# Mutating an antibody Fv against Drosophila mRpL10

The target was uL10m (mRpL10), a protein of the large mitochondrial ribosomal subunit in Drosophila melanogaster. The site was a mostly helical surface mixing basic, polar and hydrophobic side chains.

Target sequence: RGKINIQRPKAPHYERARVVAVTQPKYPELPKAKSCFKTRAERTQQQQENPYNEIIAREVRNWLDHSRLVAFFHLSSITADDIFRVRVQLHKQNLHLKSYGSKIIEQAVKNTRYEAIVPLFHSNHCIVFSPDPEKTAALLRIVRRVPQMVLLGGIVEETMLSRNQLVAYAQMPGLHAVQAQLVQTLSQAPGHLIQQLQAHQNSFVQVLDVHAKNQMNEETPKST

Starting Fv: VH: QVELVQSGAEVKKPGESLKISCKGSGYSFTDYWIGWVRQAPGKGLEWMGIIWPEDSYTRYSPSFQGQVTISADKSISTAYLQWSSLKASDTAMYYCARDEGIYESYYFDYWGQGTLVTVSS VL: DIALTQPASVSGSPGQSITISCTGTSSNVGYDNYVSWYQQHPGKAPKLMIYEVSNRPSGVSNRFSGSKSGNTASLTISGLQAEDEADYYCSSYTSSSTPYVFGGGTKLTVL

Co-folded model of the target and the binder:
Amino acid sequence: RGKINIQRPKAPHYERARVVAVTQPKYPELPKAKSCFKTRAERTQQQQENPYNEIIAREVRNWLDHSRLVAFFHLSSITADDIFRVRVQLHKQNLHLKSYGSKIIEQAVKNTRYEAIVPLFHSNHCIVFSPDPEKTAALLRIVRRVPQMVLLGGIVEETMLSRNQLVAYAQMPGLHAVQAQLVQTLSQAPGHLIQQLQAHQNSFVQVLDVHAKNQMNEETPKST
Amino acid sequence: QVELVQSGAEVKKPGESLKISCKGSGYSFTDYWIGWVRQAPGKGLEWMGIIWPEDSYTRYSPSFQGQVTISADKSISTAYLQWSSLKASDTAMYYCARDEGIYESYYFDYWGQGTLVTVSS
Amino acid sequence: DIALTQPASVSGSPGQSITISCTGTSSNVGYDNYVSWYQQHPGKAPKLMIYEVSNRPSGVSNRFSGSKSGNTASLTISGLQAEDEADYYCSSYTSSSTPYVFGGGTKLTVL
Repeated sequence: RGKINIQRPKAPHYERARVVAVTQPKYPELPKAKSCFKTRAERTQQQQENPYNEIIAREVRNWLDHSRLVAFFHLSSITADDIFRVRVQLHKQNLHLKSYGSKIIEQAVKNTRYEAIVPLFHSNHCIVFSPDPEKTAALLRIVRRVPQMVLLGGIVEETMLSRNQLVAYAQMPGLHAVQAQLVQTLSQAPGHLIQQLQAHQNSFVQVLDVHAKNQMNEETPKST
Repeated sequence: QVELVQSGAEVKKPGESLKISCKGSGYSFTDYWIGWVRQAPGKGLEWMGIIWPEDSYTRYSPSFQGQVTISADKSISTAYLQWSSLKASDTAMYYCARDEGIYESYYFDYWGQGTLVTVSS
Repeated sequence: DIALTQPASVSGSPGQSITISCTGTSSNVGYDNYVSWYQQHPGKAPKLMIYEVSNRPSGVSNRFSGSKSGNTASLTISGLQAEDEADYYCSSYTSSSTPYVFGGGTKLTVL
């Protein structure tokens, strides 16, 4: 089955991180077989993928454009029953669990500010989309039952957040009141005040972005 | 606002069955985990299990697996702890508590008032 | 399962600062696991005082603070008051089968 029982799950984060570090991923350095694959087979594969890839990439772009919350997860081996149950629970909170090929995600975010997310999709993964950023806490409460979904980071209100930043965002008290207050301020306040609020937020995000990059590098175990 | 109200004290004999309740109000009951914690007289706190009330997904502490049943009725915002055959060692205070933790954080932010269960001959 | 070690009792005079320790292992408290603290007055339910090592819930006095170093988490109560007299429990995640492990409790006596 591959189902992990919460009462007998794998070791905590320390043990998991240690196992991943010792268990070197197989990055094959196999020499490429010399062949004339740039014949009919490669052209047929390429031709078959282009129409579907374009349609699916547009779907991904549409989700990104209409979602104020996007969360990225690494996905370990999980049964279809378990992932289905989680998808149902998430859907009840207007949280939409999707999986896309890394090539399609790369195509969808190419030439956008989200191009930096592409390295997150080197391994097996899934994405949760929602129009409701206040549902971040609900998302993270539900995924607690699924140790196979490991949070990598996300996007909130078009701002890229690391794993730790997204968790901190979910725990901010008065989030709804802060958001309502911000909207009212933008409607009535002078542009100077609005720019001042945005500058503080941008400075915060830049510092956290550096942290997210460093953390992403540390969390990816070296094959060597 | 957030309130967990438990059923009243119980006095039982060994071998009897018992089902105690915990009713949540002031929040979206199906959006949070509910845990059960035991406290024997004069002793510390012991976690027994948790439940996700929306679909009744449950997890038990290894010490209590097979000893109790945790369930919920989401239509009345109520969680339950149930014994099929009580023992004298089940004499304790039993608390339900809401877990507000997200991702890898586990803690109980609101607690019920407790249900004293006394099992004696 | 893994027990968290707390002193059985600690005492202090009003106005003083006291610290209650909670010692685990490198696989729970000393790992990247969070610690929470609960206050329990006699005959009452526990009340959350600190979550995620150092965060205070709304309505908890800033006299309560939490920290963690190595395998030991600490709850510090400054400006000790008579109503602080209670039992205090720490809790830590240990494994997915034991996500809530409580310490044995510490009885705080004021005066």

Every structure and binding outcome below was computed, and none was measured. Binder residues carry H: (heavy chain) or L: (light chain), and target residues have no prefix. Numbering runs sequentially along each chain rather than following an antibody scheme.

The starting Fv was the first incumbent, meaning the best design so far. A script chose the mutations, and each variant was built on the incumbent and compared with it.

## Variant 1

The mutations were H:Asp99→Glu, L:Asn28→Asp and L:Tyr31→Gly. In CDR-H3, H:Asp99 formed a salt bridge with Arg144, while the two CDR-L1 residues had no lasting target contact. Scored the trio. Predicted verdict: a large loss.

The model gave no reliable pose, so new contacts could not be read. Glutamate keeps the charge but adds a methylene, which may have misplaced the salt bridge, although the three mutations were not separated.

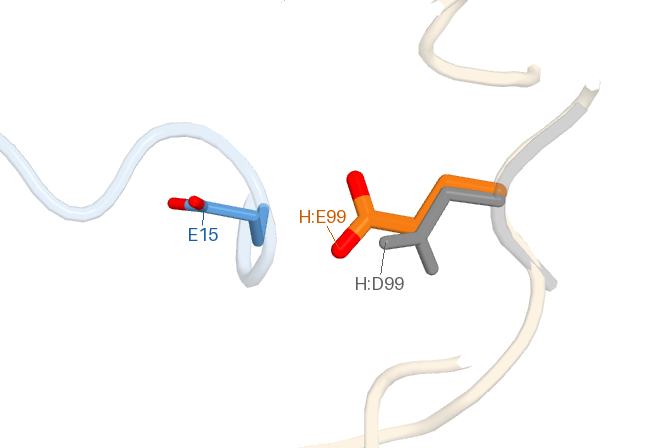
H:Asp99→Glu with target Glu15, the old binder overlaid on the new pose (old side chain gray, new one orange, target residues blue). The close-ups each come from a single predicted structure, whose polar contacts are dashed; the description keeps to bonds found in a majority of the models.

## Variant 2

L:Ser95→Asp and L:Pro99→Trp replaced two CDR-L3 residues that did not consistently touch the target. This binder was predicted to underperform the incumbent by a wide margin.

L:Asp95 lay against Pro221, and L:Trp99 against Arg144 and Arg145. The pose moved, and despite some added contacts, it lost hydrogen bonds from H:Asp31 and H:Trp33 to Arg141 and from H:Trp52 to Gln89. In this background, the light-chain contacts may have come at the expense of the heavy chain's fit.

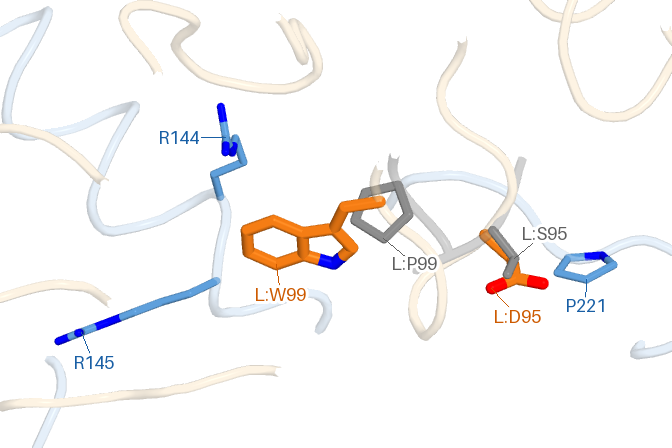
L:Pro99→Trp and L:Ser95→Asp with target Arg144, Arg145 and Pro221, the old binder overlaid on the new pose.

## Variant 3

H:Tyr106→Trp was paired with L:Tyr31→Gly. The CDR-H3 tyrosine rested against Arg144, whereas the CDR-L1 tyrosine had no stable partner on the target. The variant was predicted to bind better and became the incumbent, carrying both mutations forward.

H:Trp106 still met Arg144, and L:Gly31 made no stable contact. The pose shifted and L:Tyr100 lost its hydrogen bond to Arg144. These contacts did not explain the gain, and neither mutation could be credited alone.

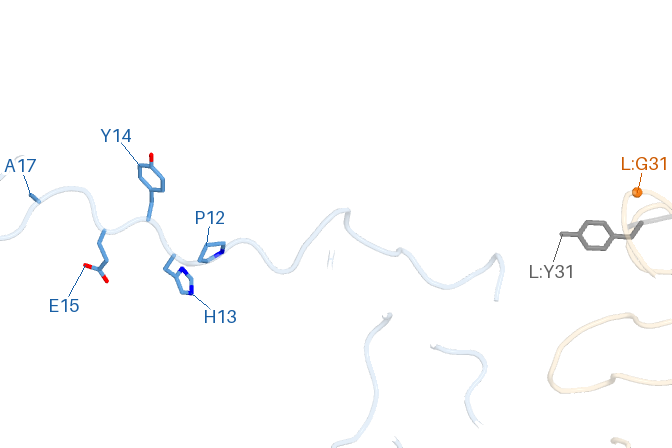
L:Tyr31→Gly with target Pro12, His13, Tyr14, Glu15 and Ala17.

## Variant 4

H:Trp106→Phe shrank the ring lying against Arg144. Scored this single mutation. Predicted verdict: a gain, and H:Phe106 entered the incumbent.

Phenylalanine kept the Arg144 contact in an adjusted pose. Aromatic faces pair well with arginine's flat guanidinium group, and a single ring probably fitted this spot more easily than the bulkier indole.

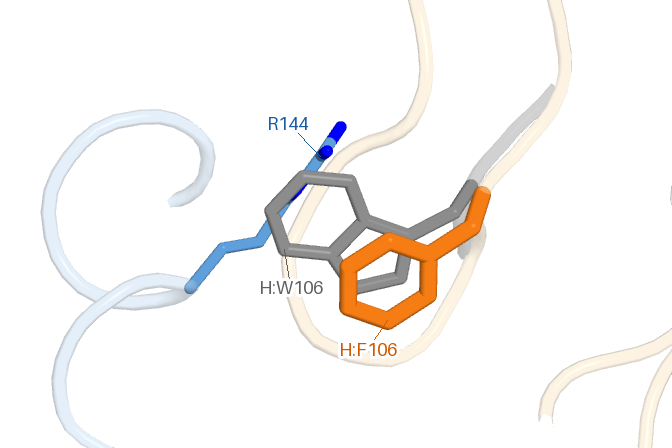
H:Trp106→Phe with target Arg144, the old binder overlaid on the new pose.

## Variant 5

H:Phe106→Tyr came with L:Asn28→Asp and L:Tyr34→His, both in CDR-L1. Of the old residues, only H:Phe106 engaged the target, at Arg144. This binder roughly matched the incumbent in predicted binding and was not kept.

The pose moved, but H:Tyr106 stayed against Arg144, and neither light-chain residue gained a contact. The added hydroxyl seemed tolerable, unless the mutations offset one another.

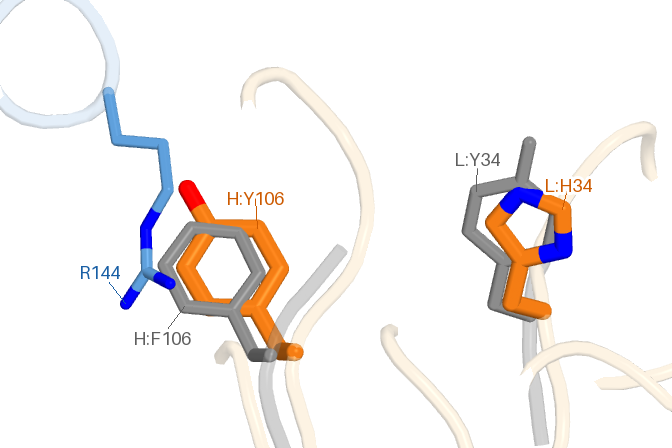
H:Phe106→Tyr and L:Tyr34→His with target Arg144.

## Variant 6

H:Trp52→Asn replaced a CDR-H2 residue that hydrogen-bonded to Gln89 and pressed against both Gln89 and Ile142. The variant was predicted to bind far worse and was discarded.

H:Asn52 only grazed Gln89. In the altered pose, H:Asp55 and H:Tyr57 reached Arg85, but CDR-H1 lost contacts with Gln93 and Arg141. Asparagine can hydrogen-bond but lacks the indole's broad surface, which probably both covered Ile142 and helped seat the neighbouring loop.

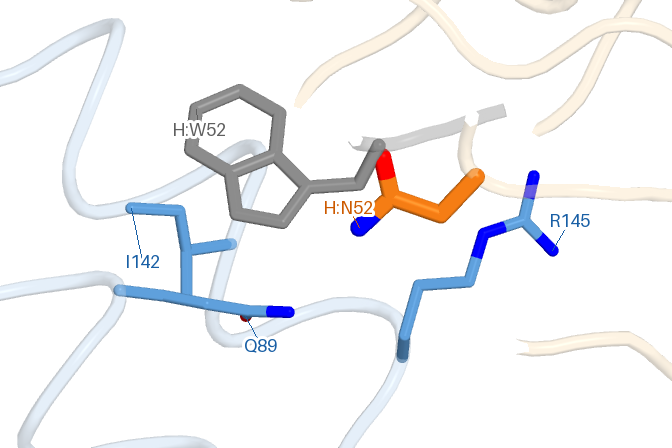
H:Trp52→Asn with target Gln89, Ile142 and Arg145.

## Variant 7

H:Phe106→Tyr was combined with L:Ser96→Trp. The phenylalanine lay on Arg144, and the CDR-L3 serine just brushed Pro147. Scored the pair. Predicted verdict: neutral, leaving the incumbent in place.

H:Tyr106 held the Arg144 contact, and L:Trp96 spread across Arg144, Arg145 and Pro147. Meanwhile H:Trp33 lost its packing against Arg144, so the new ring may have merely traded one contact for another.

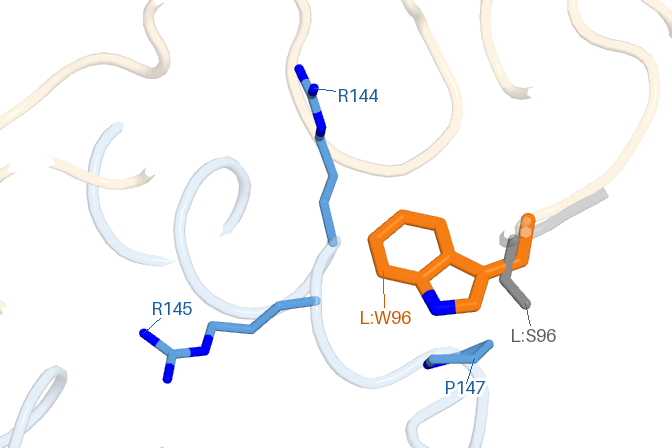
L:Ser96→Trp with target Arg144, Arg145 and Pro147.

## Variant 8

The mutations were H:Phe106→Tyr, L:Asn28→Asp and L:Pro99→Val. The heavy-chain ring contacted Arg144, and neither light-chain residue had a regular target partner. This binder was computed to bind about as well as the incumbent, which was retained.

H:Tyr106 met Arg144, while L:Asp28 and L:Val99 stayed unengaged. A change of pose brought H:Tyr103 against Val167 without evident net benefit.

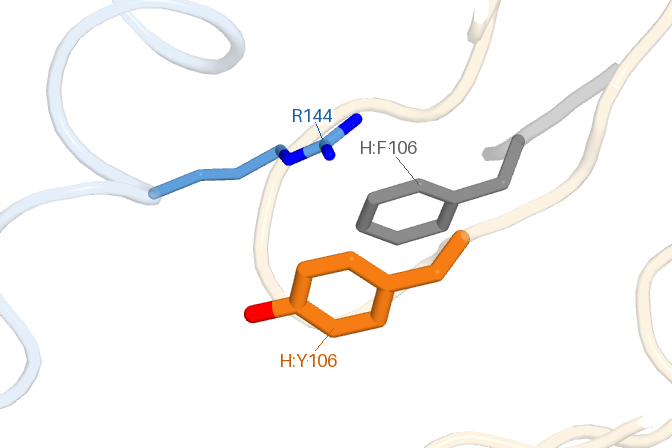
H:Phe106→Tyr with target Arg144.

## Variant 9

H:Phe106→Tyr and H:Tyr107→Phe swapped adjacent CDR-H3 rings, alongside L:Asn28→Asp. Only H:Phe106 had a persistent contact, with Arg144. The variant was predicted to bind about equally well and was set aside.

The pose shifted, yet H:106 remained the only one of the three positions engaging the target. The hydroxyl at H:107 appeared dispensable, consistent with its lack of a target partner.

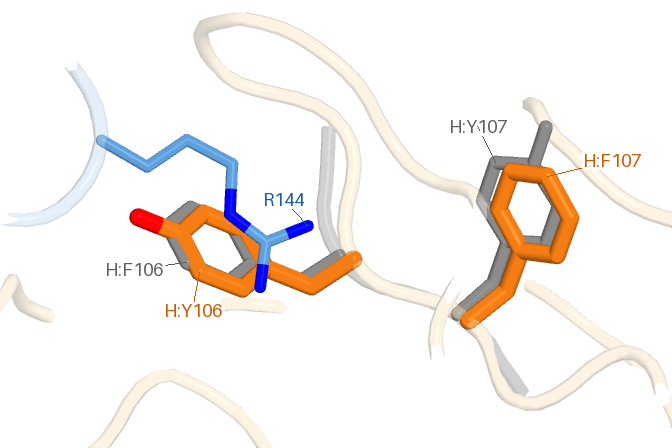
H:Phe106→Tyr and H:Tyr107→Phe with target Arg144.

## Variant 10

H:Tyr57→Phe, H:Glu100→Tyr and H:Phe106→Tyr were made together. H:Tyr57 in CDR-H2 leaned on Arg145 and H:Phe106 on Arg144, while H:Glu100 in CDR-H3 had no settled contact. Scored all three. Predicted verdict: a slight gain, making this the incumbent.

H:Phe57 and H:Tyr106 kept their arginine partners, and H:Tyr100 made a backbone hydrogen bond to Arg141. As the pose adjusted, H:Arg59 bonded to the Arg145 backbone and H:Asp31 lost its backbone bond to Arg141. The rearranged hydrogen bonds may have supplied the small benefit, but no one mutation was isolated.

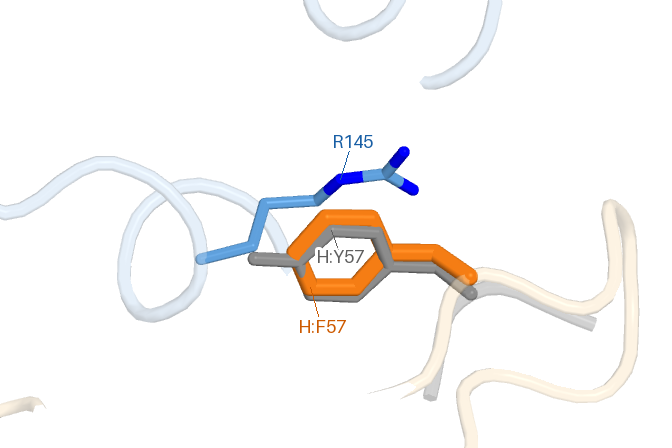
H:Tyr57→Phe with target Arg145.

## Variant 11

L:Asn28→Asp and L:Thr98→Asn altered CDR-L1 and CDR-L3 residues with no consistent hold on the target. This binder was about level with the incumbent in modelled binding and was not adopted.

Neither new residue found a partner. The shifted pose added a salt bridge between H:Glu104 and Arg163, which perhaps repaid little more than the cost of desolvating its charges.

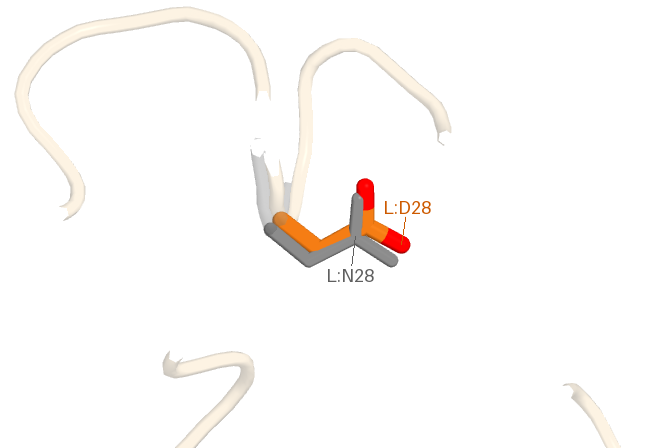
L:Asn28→Asp, the old binder overlaid on the new pose, with no target residue near enough to draw.

## Variant 12

H:Gly101→Tyr put a large side chain on a CDR-H3 residue whose backbone hydrogen-bonded to Arg144. The variant was predicted to bind worse, so glycine stayed.

H:Tyr101 contacted Leu140, Arg141 and Arg144, and its backbone bond now went to Arg141. The pose changed, adding contacts elsewhere but removing the H:Arg59 bond to Arg145, the H:Tyr100 bond to Arg141 and the packing of H:Trp52 against Gln89. Glycine probably let the loop sit in a way that the extra packing could not make up for.

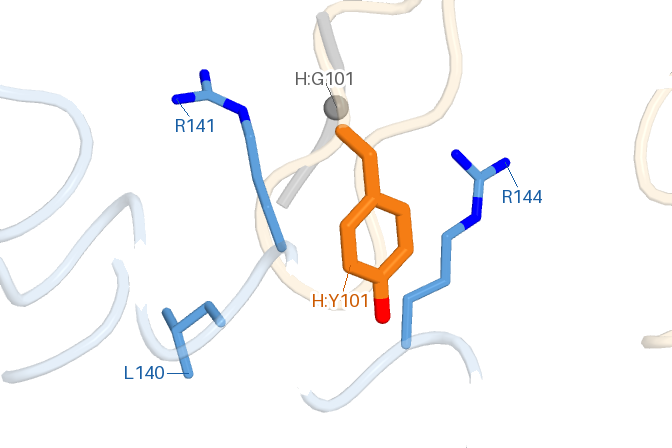
H:Gly101→Tyr with target Leu140, Arg141 and Arg144.

## Variant 13

L:Asn28→Asp, L:Ser95→Asp and L:Pro99→Trp replaced three residues lacking stable target contacts. Scored the set. Predicted verdict: neutral, with no change of incumbent.

Neither aspartate engaged the target. L:Trp99 reached Arg144 in a shifted pose, while H:Trp33 lost its contact with Arg144 and H:Ile102 with Val167. The same CDR-L3 pair had given a large predicted loss in variant 2, so its effect apparently depended on the surrounding sequence.

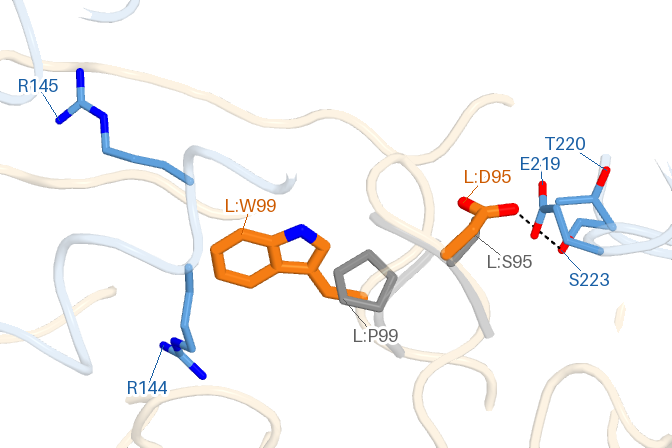
L:Pro99→Trp and L:Ser95→Asp with target Arg144, Arg145, Glu219, Thr220 and Ser223, the old binder overlaid on the new pose.

## Variant 14

The mutations were H:Phe57→His, H:Tyr100→Glu and L:Asn28→Asp. H:Phe57 rested on Arg145, H:Tyr100 made a backbone bond to Arg141, and L:Asn28 had no regular partner. In the prediction, this binder probably underperformed the incumbent, and it was dropped.

H:His57 still met Arg145, H:Glu100 only skimmed Arg141, and L:Asp28 remained unengaged. The pose moved, with H:Arg59 losing its bond to Arg145 and H:Asp31 regaining its bond to Arg141. This reversed the exchange seen in variant 10 and might account for a loss, though the responsible mutation remained unclear.

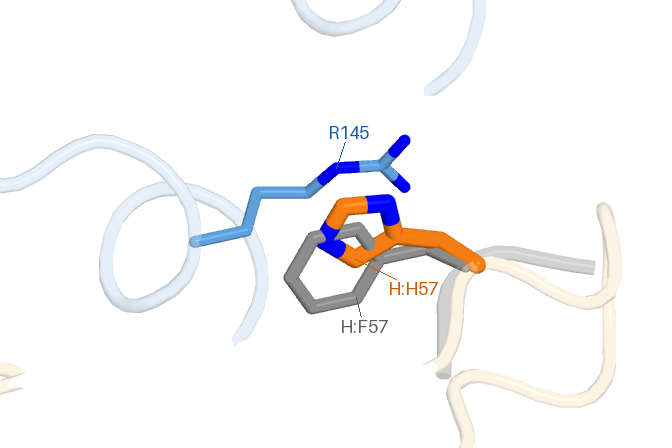
H:Phe57→His with target Arg145.

## The resulting design

Variant 10 was the best overall. It differed from the start by H:Tyr57→Phe, H:Glu100→Tyr and L:Tyr31→Gly, with H:106 back at tyrosine. It was predicted to bind far better than the starting Fv, and its interface was modelled with confidence.

Final Fv: VH: QVELVQSGAEVKKPGESLKISCKGSGYSFTDYWIGWVRQAPGKGLEWMGIIWPEDSFTRYSPSFQGQVTISADKSISTAYLQWSSLKASDTAMYYCARDYGIYESYYFDYWGQGTLVTVSS VL: DIALTQPASVSGSPGQSITISCTGTSSNVGGDNYVSWYQQHPGKAPKLMIYEVSNRPSGVSNRFSGSKSGNTASLTISGLQAEDEADYYCSSYTSSSTPYVFGGGTKLTVL

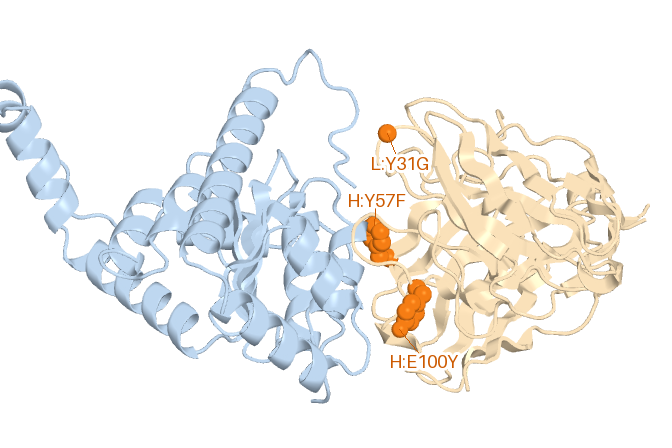
The whole final complex, with the target pale blue, the binder pale orange and the side chains that differ from the start as orange spheres.

## What this target wants from a binder

The predictions favored a heavy-chain-led interface that surrounded the target's basic residues with rings and acids. H:Tyr32, H:Trp33, H:Trp52, H:Phe57 and H:Tyr106 covered Arg141, Arg144 and Arg145. Salt bridges joined H:Asp99 to Arg144, H:Asp55 to Arg145 and H:Glu54 to Lys92. H:Ile102 and H:Tyr103, never mutated, covered the hydrophobic patch around Leu140, Leu151 and Val167.

Single mutations gave the clearest predicted preferences: tryptophan over asparagine at H:52, glycine over tyrosine at H:101, and phenylalanine over tryptophan at H:106, where tyrosine also seemed to serve. H:Phe57, H:Tyr100 and L:Gly31 were favored only within combinations, and the case for keeping the short acid at H:99 also rested on a combined variant.

The predictions argued against stripping the large ring from H:52 or crowding H:101 and H:106. Variants with tryptophan in CDR-L3 made new contacts but never improved predicted binding, and each gave up heavy-chain contacts with the target's arginines.